Designing a helical minibinder against an Aha1-like domain

The target in this talk was an Activator of Hsp90 ATPase homologue 1/2-like C-terminal domain-containing protein, and the sequence used may be only one domain of it. The family takes its name from Aha1, a co-chaperone that stimulates the ATPase activity of Hsp90.

Target sequence: MNASTDRIEKQILLKAPRSRVWQALADAESFGEWFGVRLEGQRFVPGQITQGYITYPGYEHLLMQVEVQRVEPERLLSFHWHPYAVDAEVDYSQEAPTLVEFTLEEVDGGTLLRVVESGFDRVPASRRDEAFRMNSGGWDEQMKNIERYVG

The structures and the binding outcomes I describe were all computed, none was measured, and they would need experiments to confirm them.

The site combined two kinds of surface. One was greasy and aromatic: Trp34 and Phe35 on a helix, with Tyr56, Pro57, Tyr59, Tyr84 and Val86 on nearby loops. The other was a helix running from Arg133 to Tyr149, rich in charged and polar groups, among them Glu141, Lys144, Asn145 and Arg148.

The binder was a helical minibinder of 85 residues.

Starting design: MKKEEMKEAYEEILEAQLEFAKNLSEENKKKFIDVLKKYSKNYPDDIQERLKEIIEEFEKANDPEDWKLYLFYFSMFLNQLRLAQ

In the starting model, the binder's fourth helix did most of the work. Its Phe72, Met76 and Leu83 lay against the target's aromatic and helical surfaces, while Tyr73, Asn79, Gln80 and Arg82 supplied polar contacts. Helix 1 offered Leu14 and Leu18 to the target's Pro57, and helix 3 brought Asp46, Ile47 and Arg50 to the charged end. Each round below was compared with the best design so far.

The first round made two replacements together, p.Arg50Gln/p.Ser75Ala. On helix 3, Arg50 had formed a salt bridge with the target's Glu141 but also sat close to Lys144, which carries the same charge. On helix 4, Ser75 had rested against the target's Tyr59. A change was made to the binder, and the predicted outcome for binding was an improvement, so both replacements were carried forward. Gln50 now hydrogen-bonded to Lys144 and lay along it, and Ala75 kept its place against Tyr59. Relief of the repulsion between Arg50 and Lys144 may have helped, but the pair was never separated, so neither replacement can claim the credit.

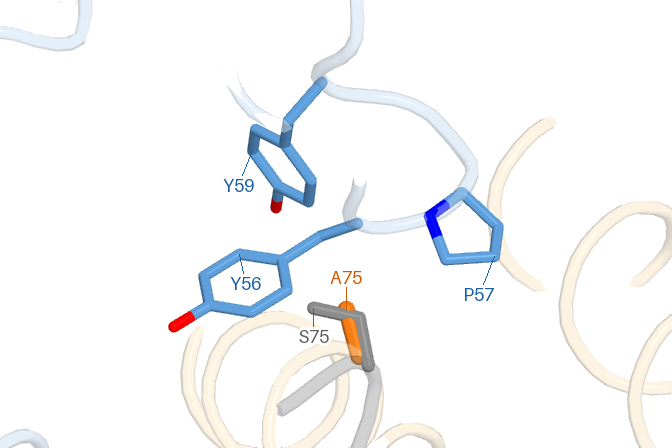
Close-up of p.Ser75Ala, with the old side chain in gray, the new one in orange and the target's Tyr56, Pro57 and Tyr59 in blue. Each close-up shows one of several predicted models, with close polar atoms joined by dashes; only those that persist from model to model count as bonds in the text.

The next round tried p.Leu83Glu, near the end of helix 4. Leu83 had been nestled among the target's Trp34, Asn145, Arg148 and Tyr149. When this glutamate was put into the binder, predicted affinity for the target fell, and Leu83 stayed. Glu83 held no lasting contact with the target, and Leu18, Asp46 and Ile47 lost theirs as well. The likely reason is that a charged side chain is a poor substitute for a greasy one beside tryptophan.

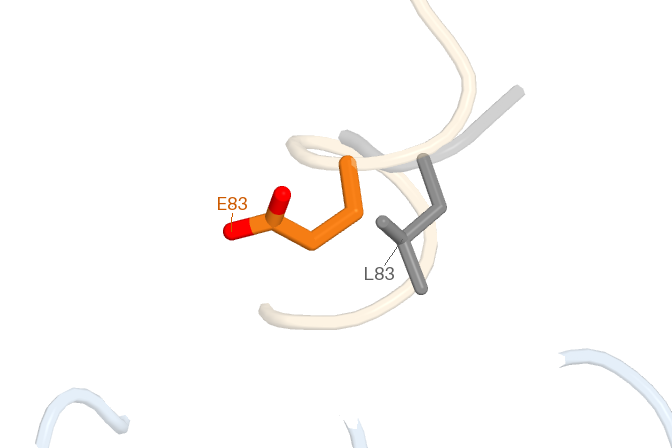
Close-up of p.Leu83Glu, with the old binder laid onto the new pose and no target residue close enough to be drawn.

Then came p.Phe77Ala, also on helix 4. Phe77 had made only a marginal contact with the target's Glu141. With the best design so far as the baseline, this replacement lowered predicted affinity for the target, and it was dropped. Ala77 had the same marginal contact, so the interface does not explain the loss. Phe77 may matter more within the binder than against the target, but that is a guess.

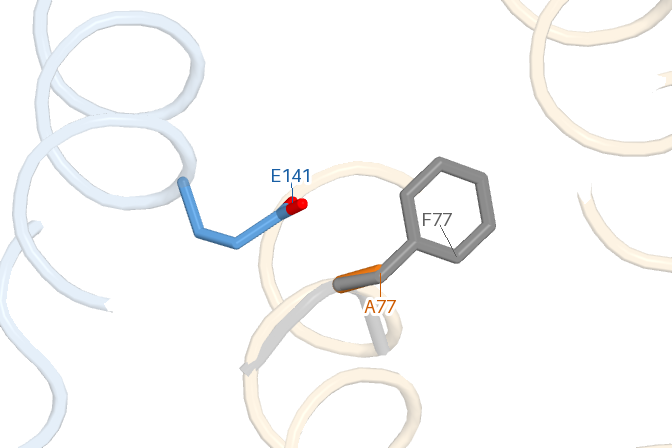
Close-up of p.Phe77Ala, with the target's Glu141 drawn.

The following round was p.Gln80Ala. Gln80 had lain across the target's Lys144, Asn145 and Arg148, and its backbone had hydrogen-bonded to Asn145. The change was made, and the predicted outcome for binding was a steep decline, so Gln80 was kept. Ala80 only grazed Asn145 and Arg148, and the backbone bond was gone. Arg82 also lost its salt bridge with the target's Glu33. Alanine is probably too short to cover this polar stretch.

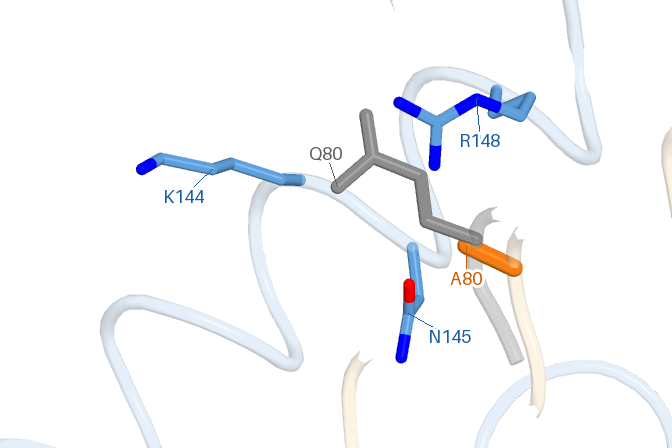
Close-up of p.Gln80Ala, with the target's Lys144, Asn145 and Arg148 drawn.

On helix 1, the next replacement was p.Leu18Ile, which exchanged one greasy side chain for another of the same size but different shape. Leu18 had leaned on the target's Pro57. When isoleucine went in, predicted affinity for the target held about level, and the best design so far was left as it was. Ile18 had no steady contact with the target, which suggests that this touch on Pro57 contributed little.

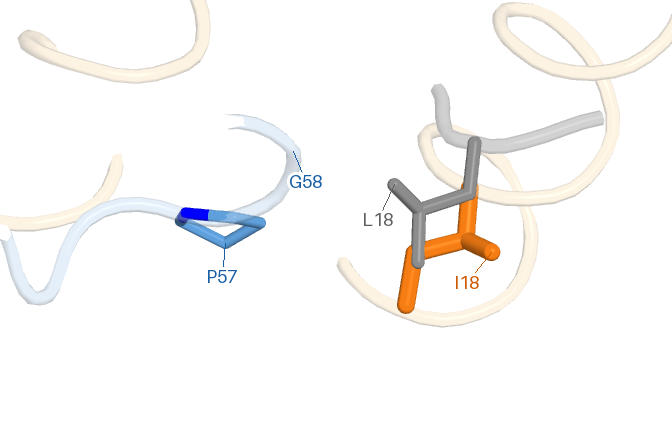
Close-up of p.Leu18Ile, with the target's Pro57 and Gly58 drawn.

Back at the end of helix 4, p.Ala84Gly removed a single methyl group. Ala84 had rested on the target's Arg148. Against the best design so far, this replacement lowered predicted affinity for the target by a large margin, and Ala84 remained. Gly84 scarcely met Arg148. Glycine also tends to loosen a helix, which may be part of the reason, since one small contact seems modest for so large a drop.

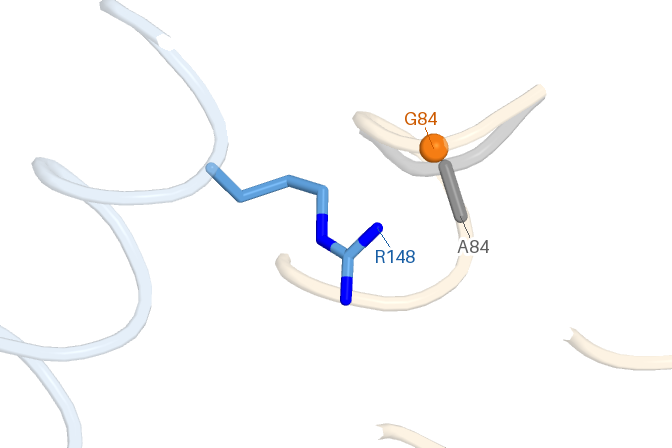
Close-up of p.Ala84Gly, with the target's Arg148 drawn.

Next was p.Ala75Val, at a position already replaced once. Ala75 had sat against the target's Tyr59. The change was made, and the predicted outcome for binding was essentially no change, so alanine was retained. Val75 reached both Tyr56 and Tyr59, while Leu18 lost its contact with Pro57. The extra greasy surface suited the tyrosines but brought no predicted gain.

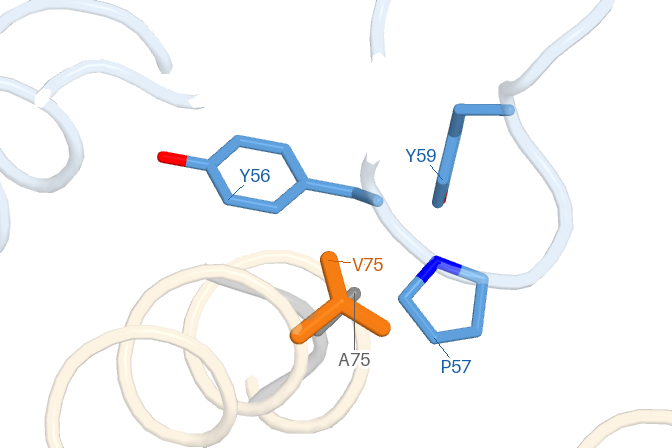
Close-up of p.Ala75Val, with the target's Tyr56, Pro57 and Tyr59 drawn.

Position 83 came up again with p.Leu83His. The leucine still had Trp34, Asn145, Arg148 and Tyr149 of the target around it. When histidine was put in its place, predicted affinity for the target fell sharply, and the replacement was rejected. His83 made only a glancing contact with Glu33, and the helix 3 contacts of Asp46 and Ile47 with Arg148 disappeared. As with glutamate, a more polar side chain probably could not replace leucine's greasy contact.

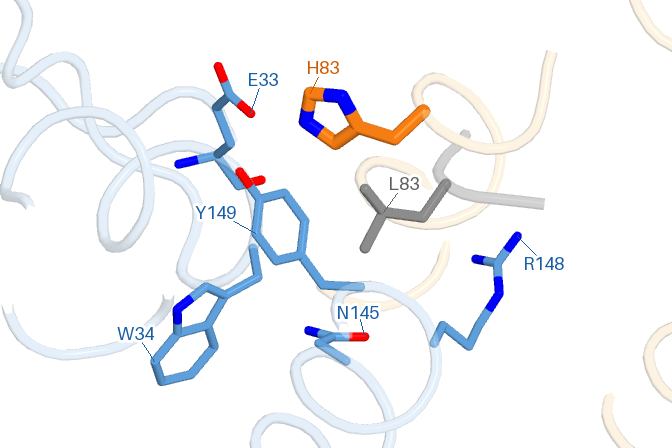
Close-up of p.Leu83His, with the target's Glu33, Trp34, Asn145, Arg148 and Tyr149 drawn.

Two positions then changed at once, p.Asp46Leu/p.Gln80Val. Asp46, on helix 3, had formed a salt bridge with the target's Arg148, and Gln80 had its contacts with Lys144, Asn145 and Arg148. With the best design so far as the baseline, the pair lowered predicted affinity for the target by a large margin, and neither was kept. Val80 preserved the listed contacts of Gln80, including the backbone bond, whereas Leu46 had no steady contact. Losing the charge pairing with Arg148 may have hurt, but the two effects cannot be told apart.

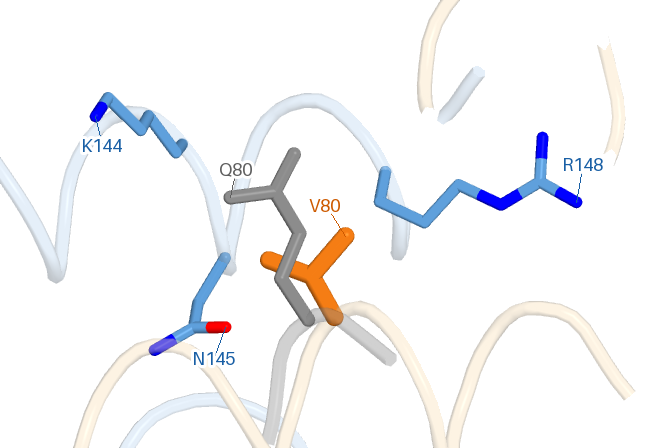
Close-up of p.Gln80Val, with the target's Lys144, Asn145 and Arg148 drawn.

Another pair followed, p.Met76Phe/p.Gln80Thr. Met76 had filled the space beside the target's Tyr56, Gly138, Glu141 and Gln142, with a backbone hydrogen bond to Asn145. Gln80 still spanned Lys144, Asn145 and Arg148. The changes were made, and the predicted outcome for binding was a decline, so both original residues stayed. Phe76 reproduced the contacts of Met76. Thr80 hydrogen-bonded to Asn145 but no longer lay against Lys144 or Arg148, perhaps because it is shorter, though the share of each replacement is unknown.

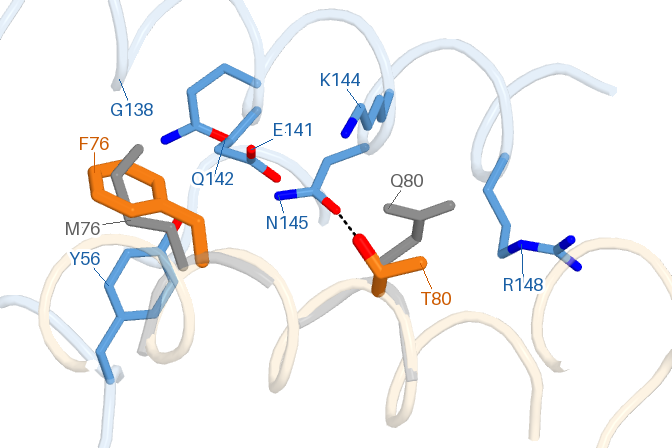
Close-up of p.Met76Phe/p.Gln80Thr, with the target's Tyr56, Gly138, Glu141, Gln142, Lys144, Asn145 and Arg148 drawn.

The next round combined p.Asn79Arg/p.Gln80Tyr. The side chain of Asn79 had hydrogen-bonded to the target's backbone at Glu33 and Trp34, next to the polar patch held by Gln80. When both larger side chains were put into the binder, predicted affinity for the target fell a long way, and they were discarded. Arg79 kept a bond to the backbone of Glu33 and spread over Gly36 and Tyr56, and Tyr80 matched the contacts of Gln80. Elsewhere, Asp46 and Ile47 let go of Arg148. The added bulk may have shifted the binder, but the round does not show which replacement was responsible.

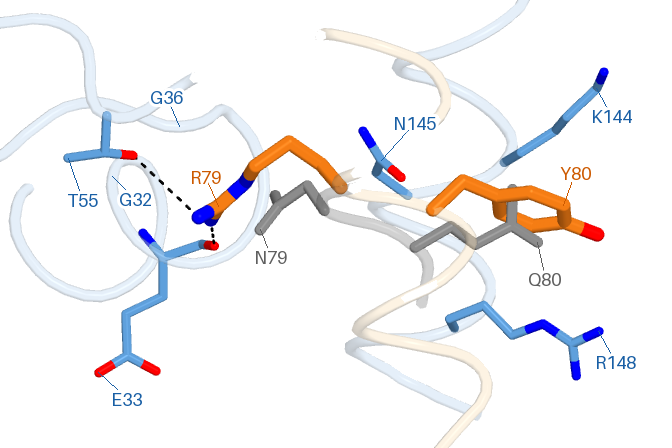
Close-up of p.Asn79Arg/p.Gln80Tyr, with the target's Gly32, Glu33, Gly36, Thr55, Lys144, Asn145 and Arg148 drawn.

Position 84 returned with p.Ala84Tyr, this time a much larger side chain where Ala84 had rested on the target's Arg148. Against the best design so far, the replacement lowered predicted affinity for the target, and alanine stayed. The binder's Tyr84 hardly met Arg148, and Asp46 lost its salt bridge with that same arginine. A side chain this large was probably hard to fit in a place that had held alanine.

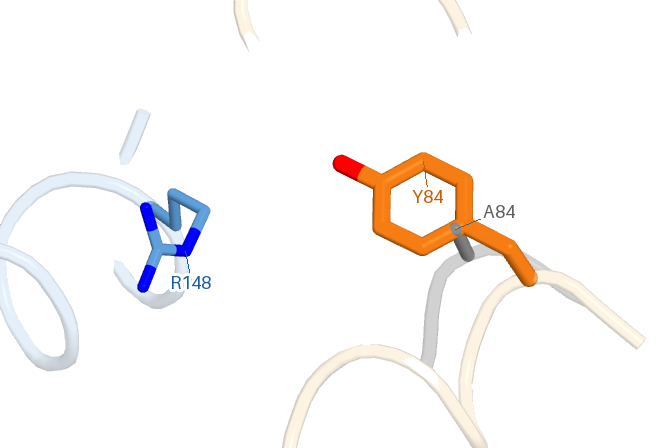
Close-up of p.Ala84Tyr, with the old binder laid onto the new pose and the target's Arg148 drawn.

Then p.Asp46Gln/p.Leu83Asn replaced a charged residue and a greasy one together. Asp46 had been paired with the target's Arg148, and Leu83 had been packed among Trp34, Asn145, Arg148 and Tyr149. The change was made, and the predicted outcome for binding was a severe decline, so neither was adopted. Gln46 found no steady partner, and Asn83 just touched Glu33. Loss of the greasy contact at 83 fits the earlier rounds there, but the part played by Gln46 stays open.

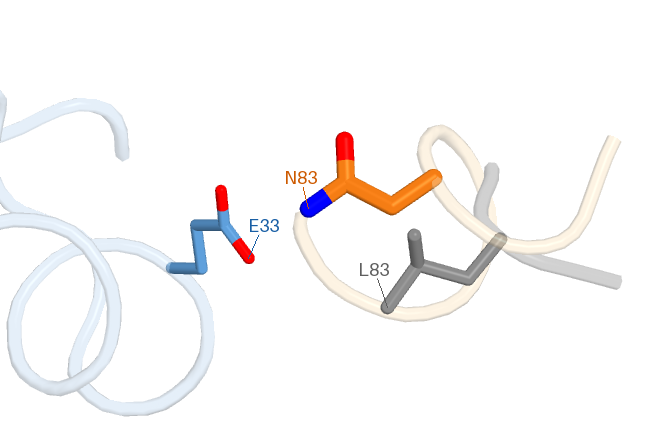
Close-up of p.Leu83Asn, with the old binder laid onto the new pose and the target's Glu33 drawn.

The middle of helix 4 was next, with p.Met76Gln/p.Leu78Ile. Met76 had covered Tyr56, Gly138, Glu141 and Gln142 of the target, and Leu78 had leaned on Pro57. When the two were put in together, predicted affinity for the target stayed about the same, and the original residues were kept. Gln76 gave up Gly138 but gained a hydrogen bond to Gln142, and Ile78 still met Pro57. A polar side chain that retains some length seems tolerable at 76, at least alongside isoleucine at 78.

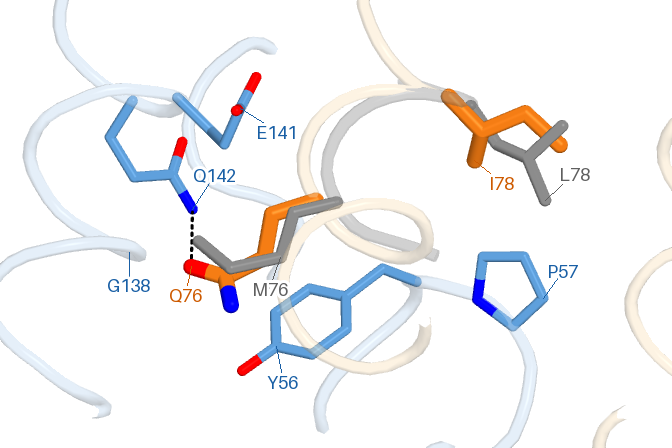
Close-up of p.Met76Gln/p.Leu78Ile, with the target's Tyr56, Pro57, Gly138, Glu141 and Gln142 drawn.

Attention moved to the start of the helix 4 contact with p.Leu69Glu. Leu69 had rested on the target's Met134. With the best design so far as the baseline, this replacement raised predicted affinity for the target, and Glu69 was carried forward. It stayed against Met134 and added a salt bridge with the target's Arg133. A polar partner for that arginine is the likely benefit.

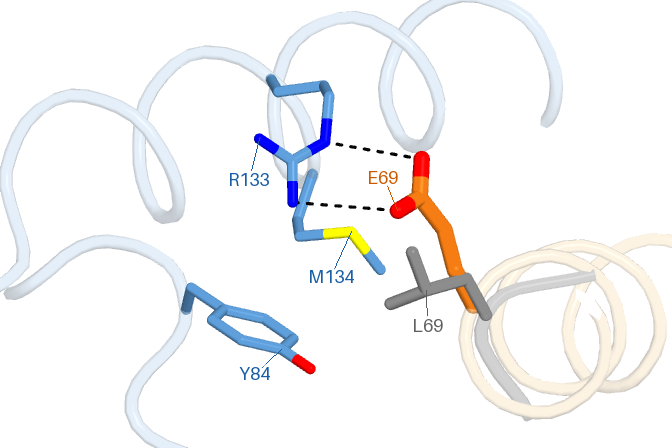
Close-up of p.Leu69Glu, with the target's Tyr84, Arg133 and Met134 drawn.

On this new background, p.Leu83Glu was tried again. Leu83 was now set against the target's Trp34, Asn145 and Arg148. The change was made, and the predicted outcome for binding was a decline, a large one this time, so Leu83 was kept. Glu83 only skimmed Glu33, and Asn79 lost its bond to the backbone of Trp34. Two negative charges near each other, and no greasy contact, would be an unfavorable exchange.

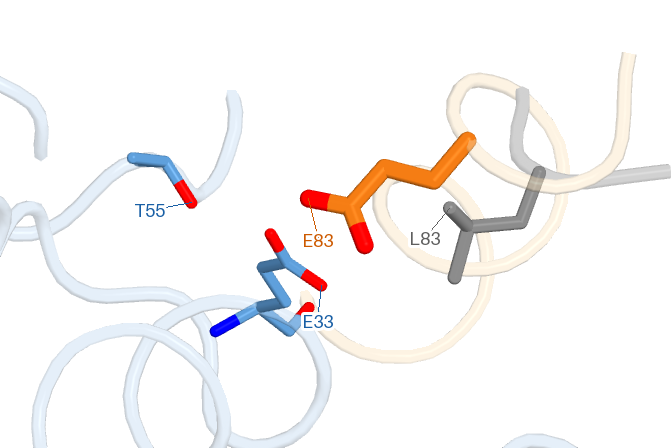
Close-up of p.Leu83Glu, with the old binder laid onto the new pose and the target's Glu33 and Thr55 drawn.

The following round tested the new glutamate with p.Glu69Thr. Glu69 had paired with the target's Arg133 while lying against Met134. When threonine was put into the binder, predicted affinity for the target held about even, and Glu69 remained. Thr69 kept the contact with Met134 and hydrogen-bonded to Arg133. A full negative charge therefore may not be essential, provided the side chain can still form a polar contact there.

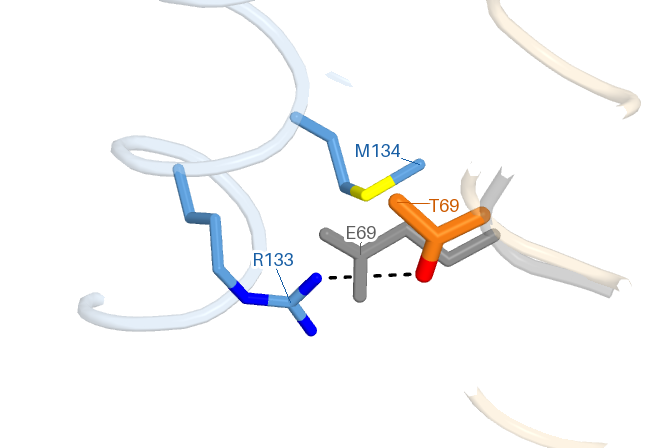
Close-up of p.Glu69Thr, with the target's Arg133 and Met134 drawn.

The round after that returned to p.Leu83His, again with Leu83 against the target's Trp34, Asn145 and Arg148. Against the best design so far, histidine lowered predicted affinity for the target by a large margin, and it was not kept. His83 brushed past Glu33, and the bond from Asn79 to the backbone of Trp34 was lost once more. The simplest inference is the same as before: this place favors a greasy side chain.

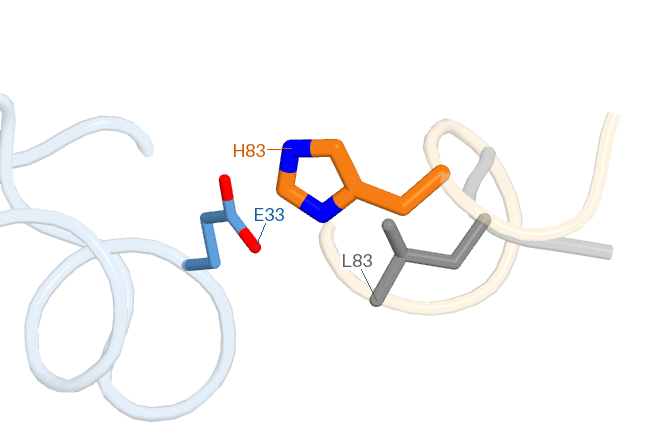
Close-up of p.Leu83His, with the old binder laid onto the new pose and the target's Glu33 drawn.

That was the last round. The overall best design was the start with p.Arg50Gln/p.Ser75Ala/p.Leu69Glu, and it was predicted to bind far better than the starting design.

Final design: MKKEEMKEAYEEILEAQLEFAKNLSEENKKKFIDVLKKYSKNYPDDIQEQLKEIIEEFEKANDPEDWKEYLFYFAMFLNQLRLAQ

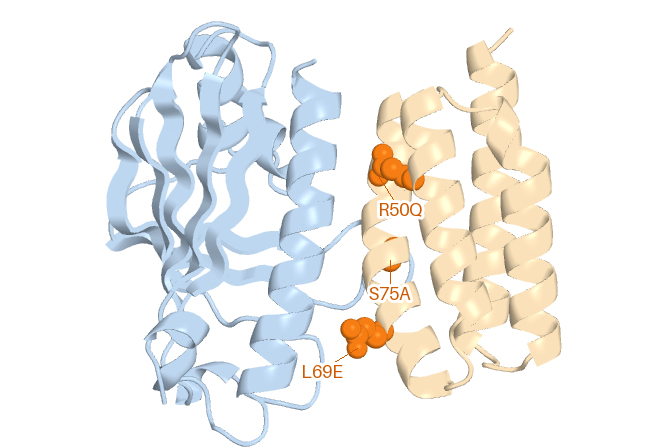
The whole final complex, with the target in pale blue, the binder in pale orange and the side chains that differ from the start shown as orange spheres.

So what does this target want from a binder? The predictions favor a helix that is greasy where it meets Trp34 and able to make polar contacts along the helix from Arg133 to Arg148. The clearest position is 83, where leucine was preferred every time: glutamate and histidine each did worse on two backgrounds, and asparagine did worse in a pair. At 80, glutamine is the safest choice. Alanine alone was costly, while valine, threonine and tyrosine fared poorly only in combinations, so their own effects are uncertain.

At 84, the predictions favor alanine, since both glycine and tyrosine were worse. At 69, they favor a side chain that can pair with the target's Arg133 and still rest on Met134, and glutamate and threonine came out about equal. Glutamine at 50 and alanine at 75 arrived together in a better design, so they are best kept as a pair, although valine also served at 75.

Some positions were more forgiving. Isoleucine was tolerated at 18, and at 78 in a pair with glutamine at 76. Others call for caution: asparagine at 79 and aspartate at 46 made sensible polar contacts, but they were replaced only in losing pairs. Phe77 is worth keeping even though it hardly meets the target. Leu14, Ile47, Phe72, Tyr73 and Arg82 all touch the target in the final model, but they were never varied, so their importance is still untested. Above all, the predictions advise against polar or charged side chains beside Trp34, and against trimming the side chain that covers Lys144, Asn145 and Arg148.